Engineer: The target is a YbjN domain-containing protein from Actinomycetes: MGEEISHREAVAEVLRAALDDSGIAWDQPSSDPWTFVAQLPGTRKLSTTCSLRVGEQTLSLNAFVVRRPDENFEEFYRWMLERNTRIYGLSYALDRLGDVYLVGRLPLSAVTPDEIDRLLGTVLENADEPFNQLLELGFASAIRREWEWRVKRGESTRNLEAFGRITGADE

The starting binder is a nanobody: EVQLVESGGGLVQAGGSLRLSCVASGIDASLNHMAWYRQPPGNERDWVATIQGDLTTYADSVKGRFTVSRDNAKNTLYLQMNSLEPEDTATYYCWDQGRLIWGQGTLVTVSS

Computed backbone of the complex, before any changes:
């Protein structure tokens, strides 16, 4: 007896193959085998965790960007809302705790290897590339305190190099 | 601000088990976006496991042997490591994905 593959299963296979071909580390949680959690390597962040769920009608994407900001909420959220007008297929959103994600959804019929590639690239463009800018907008006081503490303790400040305007190291 | 301290590493024979802990100190009690990485001697850091909300995911090399869990009341992330192999020898780090914060690491050595 031959096996028939549902459209949902066929899309899941497309996603699995695309992730394998890219060399991206990924897993499916045992609690939900329709969810694929990928670790997208970045240059500002070590990785961006991107969750893709193959639903019955849509592929849903949810990528963690940054935790809830400490300060400067108006400028922080305005920056995201303005950028949302230019992002392909995804939008910045907050969860109920205020943590920031990129979210999007596309119909299963639109899922192709090229579209997956495009969406993952969009995640990196909007979660990784601007990460330092987001930290400067929403976490400047925390960055300054961390710099001062590491300097006082004689610890490495390498992870704070990009923030010289905030720390004063650019003087 | 958040500080991460790993503990529980040590020397263990192949087939043995260890449980690593990562204690978060500071005002932020949320451990919703955490990961474990490991750095084998002379190599780069490799992803081991992620916990995001209630979802846990694992690198292929550790699936079925390692389990990540969280105790929010203690602000502690755990990595239970079973059926350890010499290839698991590494310094293990917990990672807060949103803050670029690592702990100092805890060394695990698995002897044959």

Where does it sit?

Analyst: Across target strands carrying Val37, Gln39, Thr49, Phe64, Asp99 and Tyr101, flanked by loops with Asp27, Pro29, Lys45, Leu46 and Arg67, and by helical Phe131 and Leu135. All three CDRs and parts of the framework make contact. Numbering is sequential along each chain, with no antibody scheme. However plausible, these structures and binding effects are predictions, not measurements.

Engineer: What happens with p.Gln97Leu and p.Gly98Leu in CDR3?

Analyst: Predicted affinity falls sharply. Binder Gln97 hydrogen-bonds to target Thr49, which a leucine side chain cannot do, and replacing Gly98 adds bulk near target Phe64 and Arg67. Either could matter, but the design has no reliable pose to inspect.

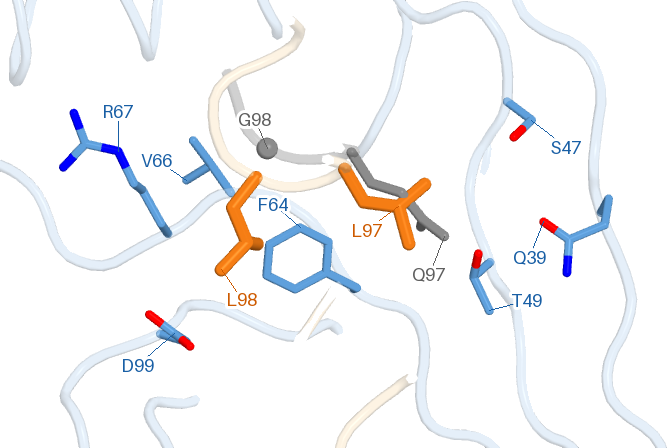
Mutations p.Gln97Leu and p.Gly98Leu are overlaid on the earlier pose near target Thr49, Phe64 and Arg67, with old side chains gray, new ones orange and target residues blue. Only one of the repeated predictions is pictured each time, with dashes for its possible hydrogen bonds; a bond that most other predictions lack is treated as absent in the text.

Engineer: And p.His33Phe in CDR1 with p.Gln97Glu?

Analyst: That ranks worse than the start. Binder Phe33 still lies against target Phe64 and Tyr101 but loses histidine's hydrogen bond to the latter. Binder Glu97 gains a salt bridge to target Lys45 and a bond to the target's Thr49 backbone. The loss at 33 may outweigh those gains.

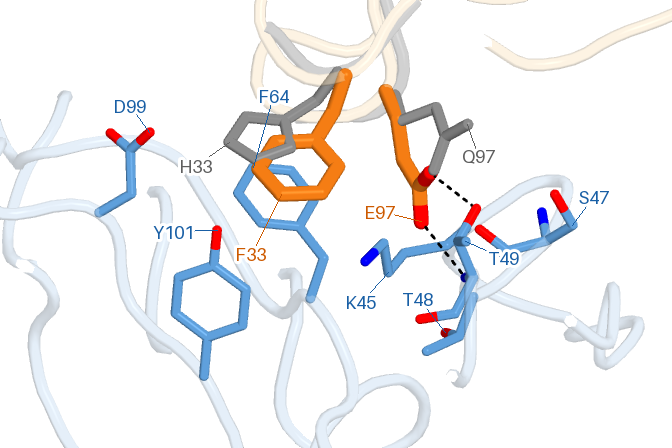
Mutations p.His33Phe and p.Gln97Glu appear with target Lys45, Thr49, Phe64 and Tyr101.

Engineer: What about p.His33Met with p.Arg99Trp?

Analyst: It comes out far behind in the prediction. It removes a positive charge beside target Arg67, but also the binder histidine that bonds to target Tyr101. With the placement uncertain, neither mutation can be singled out.

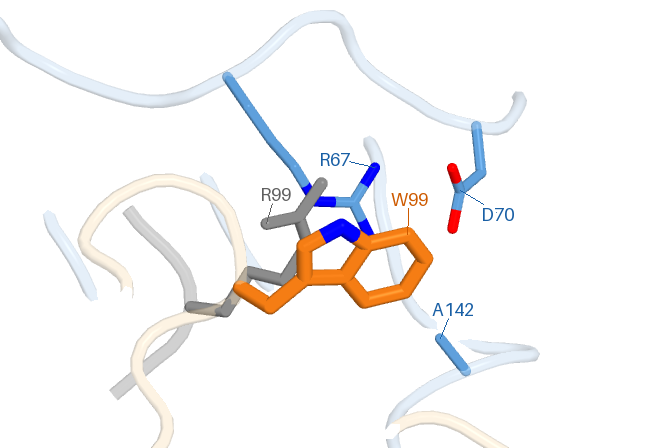
Mutation p.Arg99Trp is overlaid on the earlier pose near target Arg67 and Asp70.

Engineer: How does p.Thr50Tyr in CDR2 fare?

Analyst: Predicted affinity is essentially unchanged, so the start remains the incumbent. A hydrogen bond to target Gln39 gives way to packing against target Thr49, perhaps an even trade. Binder Glu1 also loses contact with target Trp149.

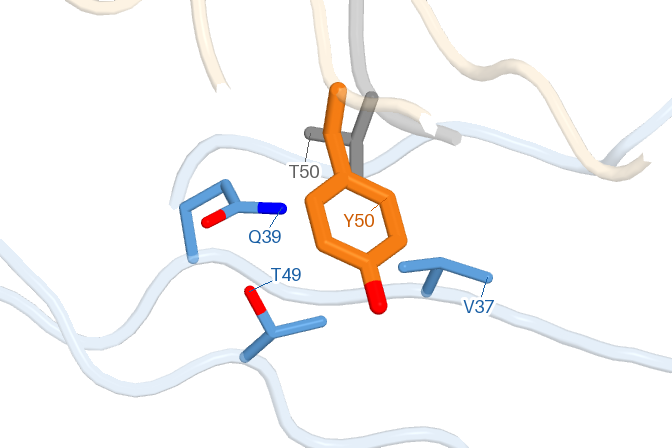
Mutation p.Thr50Tyr is shown with target Val37, Gln39 and Thr49.

Engineer: And p.Leu55Ile with p.Gln97Glu?

Analyst: Predicted affinity rises, making this the incumbent. Binder Ile55 rests on target Pro29 as leucine did. Binder Glu97 keeps glutamine's contacts with target Thr49 and Phe64, adding the Thr49 backbone bond and a salt bridge to target Lys45, though binder Tyr37 loses its bond to target Ser47. Glutamate offers glutamine's shape plus a complementary charge, a plausible but unisolated source of the gain.

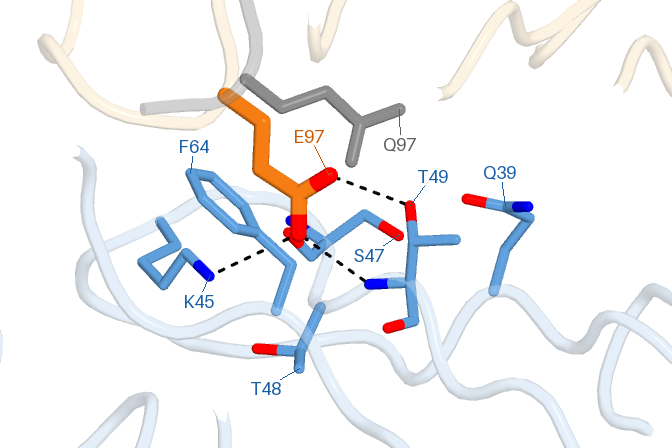
Mutation p.Gln97Glu is shown with target Lys45, Thr48, Thr49 and Phe64.

Engineer: What comes of p.Ile55Leu with p.Gly98Arg?

Analyst: The design ranks better and becomes the incumbent, carrying Glu97 and Arg98 with Leu55 restored against target Pro29. Where glycine only grazed the surface, arginine lies along target Phe64 and Arg67 and forms a salt bridge with target Asp99. Its reach and charge probably help, but the pose also shifts: binder Gln52 gains a bond to target Ser51, while some contacts disappear, including one from binder His33 to target Asp99.

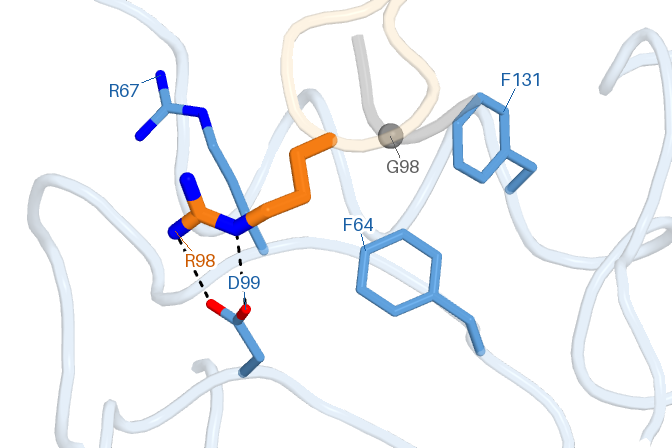
Mutation p.Gly98Arg appears with target Phe64, Arg67 and Asp99.

Engineer: How about p.Thr50Glu and p.Thr56Tyr?

Analyst: The pair is computed to be unfavorable. Binder Glu50 bonds to target Thr49 as well as Gln39, while position 56 stays at the fringe. The bond from binder Gln52 to target Ser51 goes. Confining a charge without a positive partner may be costly, but the contacts give no clear explanation.

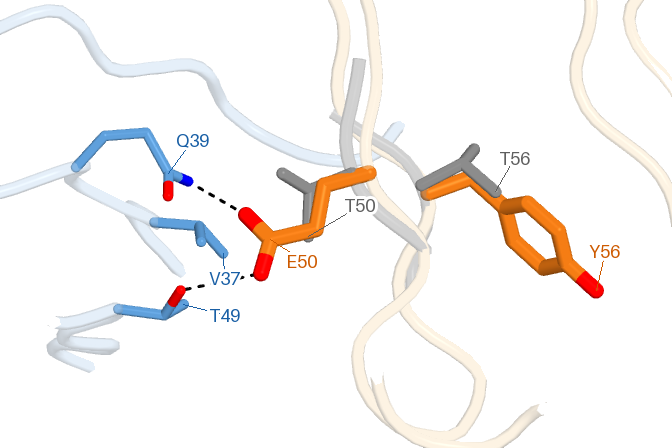
Mutations p.Thr50Glu and p.Thr56Tyr appear with target Val37, Gln39 and Thr49.

Engineer: What does p.His33Asn do?

Analyst: Predicted affinity decreases. Histidine packs against target Phe64 and Tyr101 and bonds to the tyrosine, which asparagine scarcely reaches. Binder Trp95 and Leu100 also lose their packing on target Leu46 and Leu135, respectively. This lone mutation suggests that polarity without the ring is insufficient.

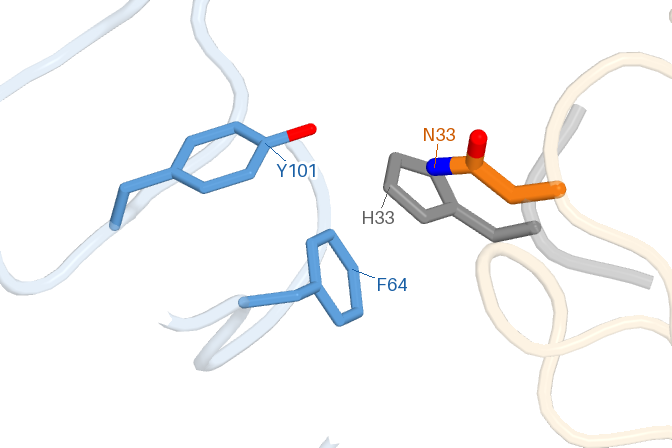
Mutation p.His33Asn is shown with target Phe64 and Tyr101.

Engineer: And p.His33Val with p.Thr50Leu?

Analyst: That ranks far worse, with no dependable pose. Neither new side chain can make the original hydrogen bonds to target Tyr101 and Gln39, which may explain the drop.

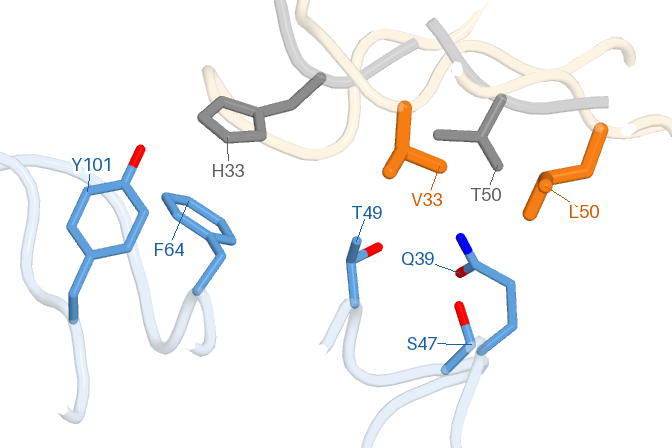
Mutations p.His33Val and p.Thr50Leu appear with target Gln39, Phe64 and Tyr101.

Engineer: What about p.Asp54Tyr and p.Thr57Phe in CDR2?

Analyst: Predicted affinity falls steeply. Binder position 54 only brushes target Ser31 either way. Phe57 leaves target Pro29 and reaches target Gln39 and Thr49, while binder Gln52 and Glu97 lose bonds to target Ser51 and Thr49. The large ring may disturb neighboring polar contacts.

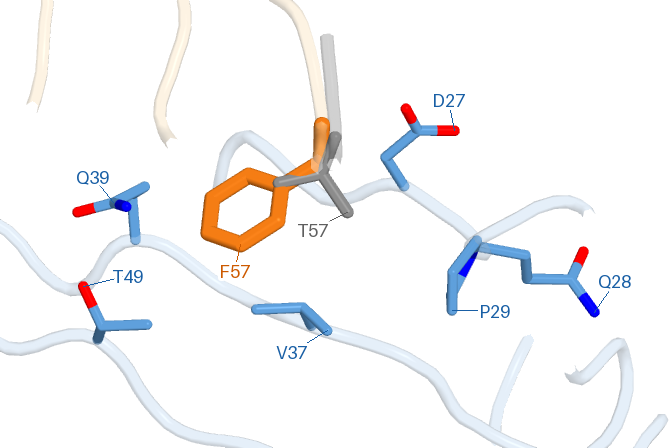
Mutation p.Thr57Phe is shown with target Asp27, Pro29, Val37, Gln39 and Thr49.

Engineer: How do p.Leu55Pro and p.Glu97Trp fare?

Analyst: They are computed to be strongly unfavorable, and the binder cannot be placed with confidence. Tryptophan removes the carboxylate that bonds to target Thr49, and proline could distort CDR2 near target Pro29, but both explanations are conjecture.

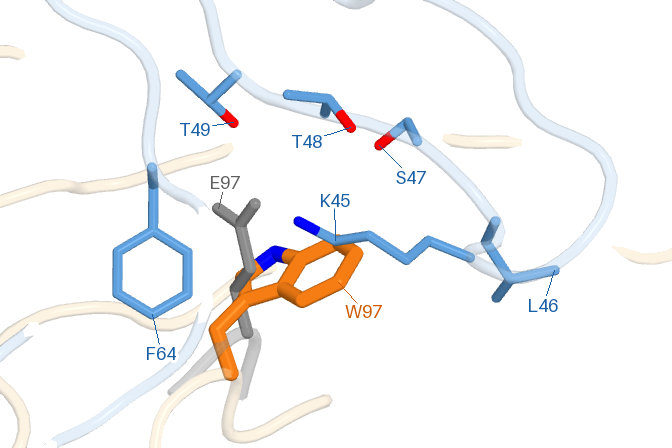
Mutation p.Glu97Trp appears with target Lys45, Thr49 and Phe64.

Engineer: And p.Arg99Phe?

Analyst: It comes out ahead in the prediction and joins Glu97 and Arg98 in the incumbent. Binder Arg99 has no consistent contact by this stage, whereas phenylalanine packs against target Arg67. An uncharged aromatic face likely suits that arginine better than another positive charge. The earlier Trp99 came with Met33, so it does not test this idea cleanly.

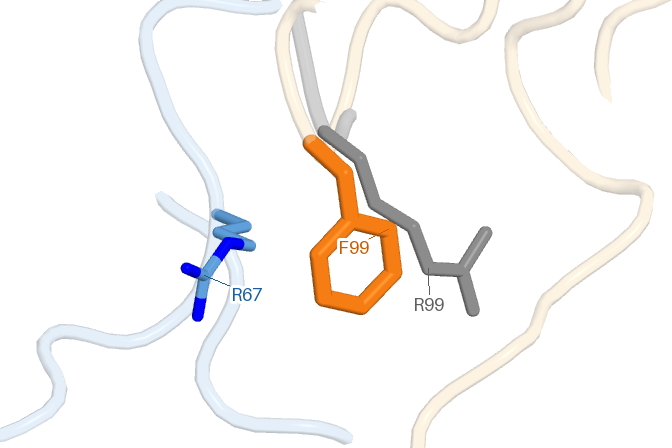
Mutation p.Arg99Phe is shown beside target Arg67.

Engineer: What happens with p.Leu55Arg and p.Phe99Leu?

Analyst: The design ranks worse. The new side chains still touch target Pro29 and Arg67, respectively, but binder Glu97 loses its salt bridge to target Lys45 while gaining a bond to the target's Thr49 backbone. Binder Arg98 also loses its backbone hydrogen bond with target Arg67. These indirect losses may be responsible.

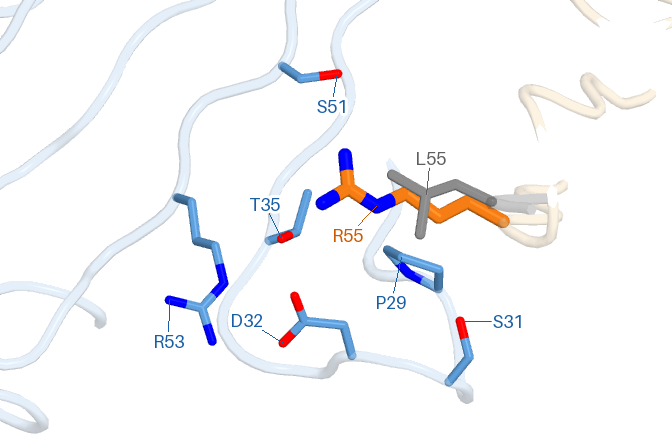
Mutation p.Leu55Arg appears with target Pro29, Ser31 and Asp32.

Engineer: How about p.Leu55Val with p.Thr57Pro?

Analyst: Predicted affinity decreases. Valine keeps contact with target Pro29, but binder position 57 loses it, retaining target Asp27 and Val37. Binder Gln52 no longer bonds to target Ser51, so CDR2 may fit less closely.

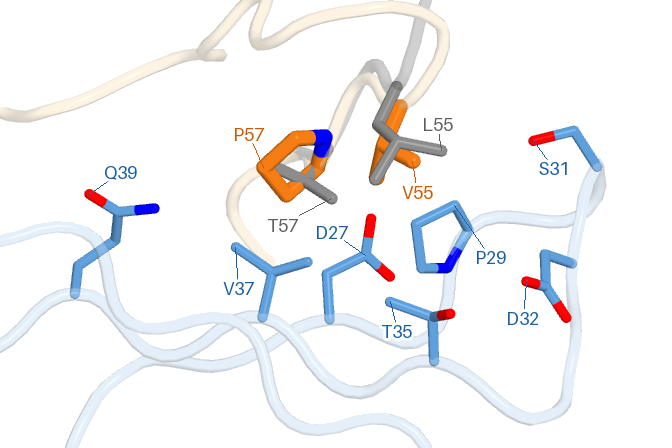
Mutations p.Leu55Val and p.Thr57Pro appear with target Asp27, Pro29 and Val37.

Engineer: What does p.Leu100Ile do?

Analyst: It comes out behind in the prediction. Leucine spans target Phe131 and Leu135, while isoleucine keeps only Phe131. Binder Glu97 gains a bond to the target's Thr49 backbone, apparently without compensating. Since the two side chains are isomers, the branch position probably matters.

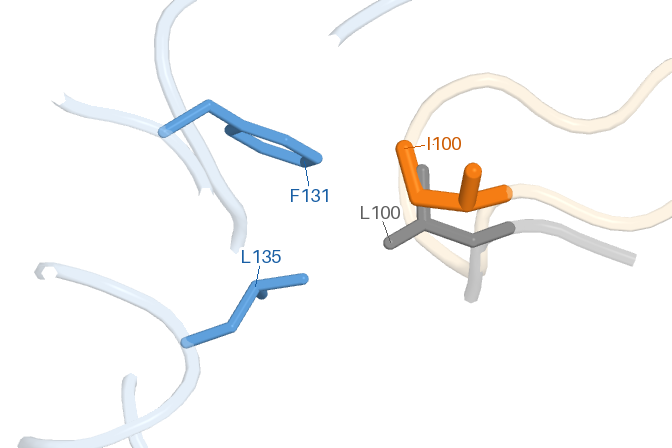
Mutation p.Leu100Ile is shown with target Phe131 and Leu135.

Engineer: And p.Arg98Ile with p.Phe99Arg?

Analyst: Predicted affinity falls a long way. Binder Ile98 still contacts target Phe64 and Arg67, but the salt bridge to target Asp99 and the backbone bond with Arg67 vanish. Binder Arg99 hardly meets Arg67, and Glu97 trades its bridge to target Lys45 for the Thr49 backbone bond. Packing alone seems a poor substitute for paired charges, though either mutation may contribute.

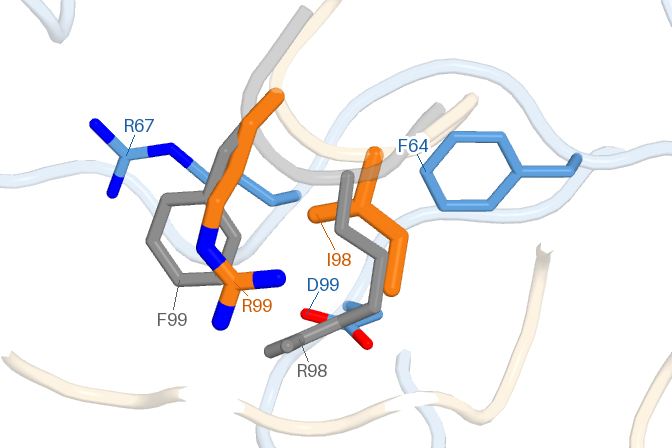
Mutations p.Arg98Ile and p.Phe99Arg appear with target Phe64, Arg67 and Asp99.

Engineer: Which design is best overall?

Analyst: The one carrying p.Gln97Glu, p.Gly98Arg and p.Arg99Phe, which ranks far better than the start and has a confidently predicted interface: EVQLVESGGGLVQAGGSLRLSCVASGIDASLNHMAWYRQPPGNERDWVATIQGDLTTYADSVKGRFTVSRDNAKNTLYLQMNSLEPEDTATYYCWDERFLIWGQGTLVTVSS

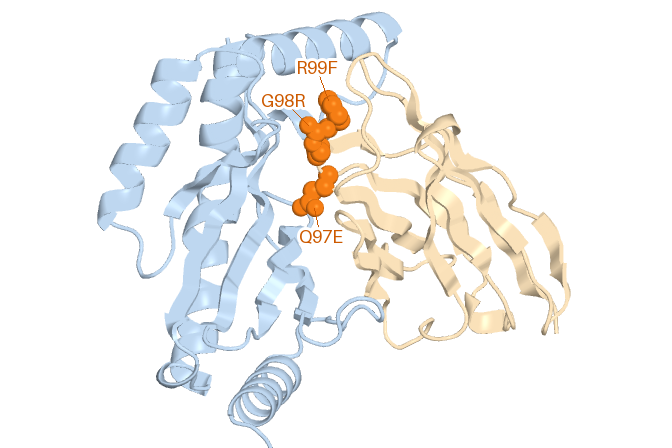
The whole final complex shows the target in pale blue and the binder in pale orange, with side chains that differ from the start as orange spheres.

Engineer: What does this target want from a binder?

Analyst: The predictions favor a CDR3 with an acid at 97 for target Lys45, a long positive side chain at 98 for target Asp99, phenylalanine at 99 against target Arg67, and leucine at 100 across target Phe131 and Leu135. In CDR1, they favor His33, which both packs against and bonds to target Tyr101. Single mutations support the choices at 33, 99 and 100, while 97 and 98 rest on paired changes.

In CDR2, the favored design keeps Leu55 and a small Thr57 on target Pro29, with Gln52 bonded to target Ser51. Other contacts go untested: binder Tyr37, Trp95 and Trp102 on target Leu46, binder Trp47 on target Ala25 and Gln39, and binder Tyr58 and Lys63 at target Asp27.

The predictions argue against replacing binder His33 or changing the branching at 100. More tentatively, they disfavor hydrophobic replacements at 97 and 98, and a large ring or proline at 57.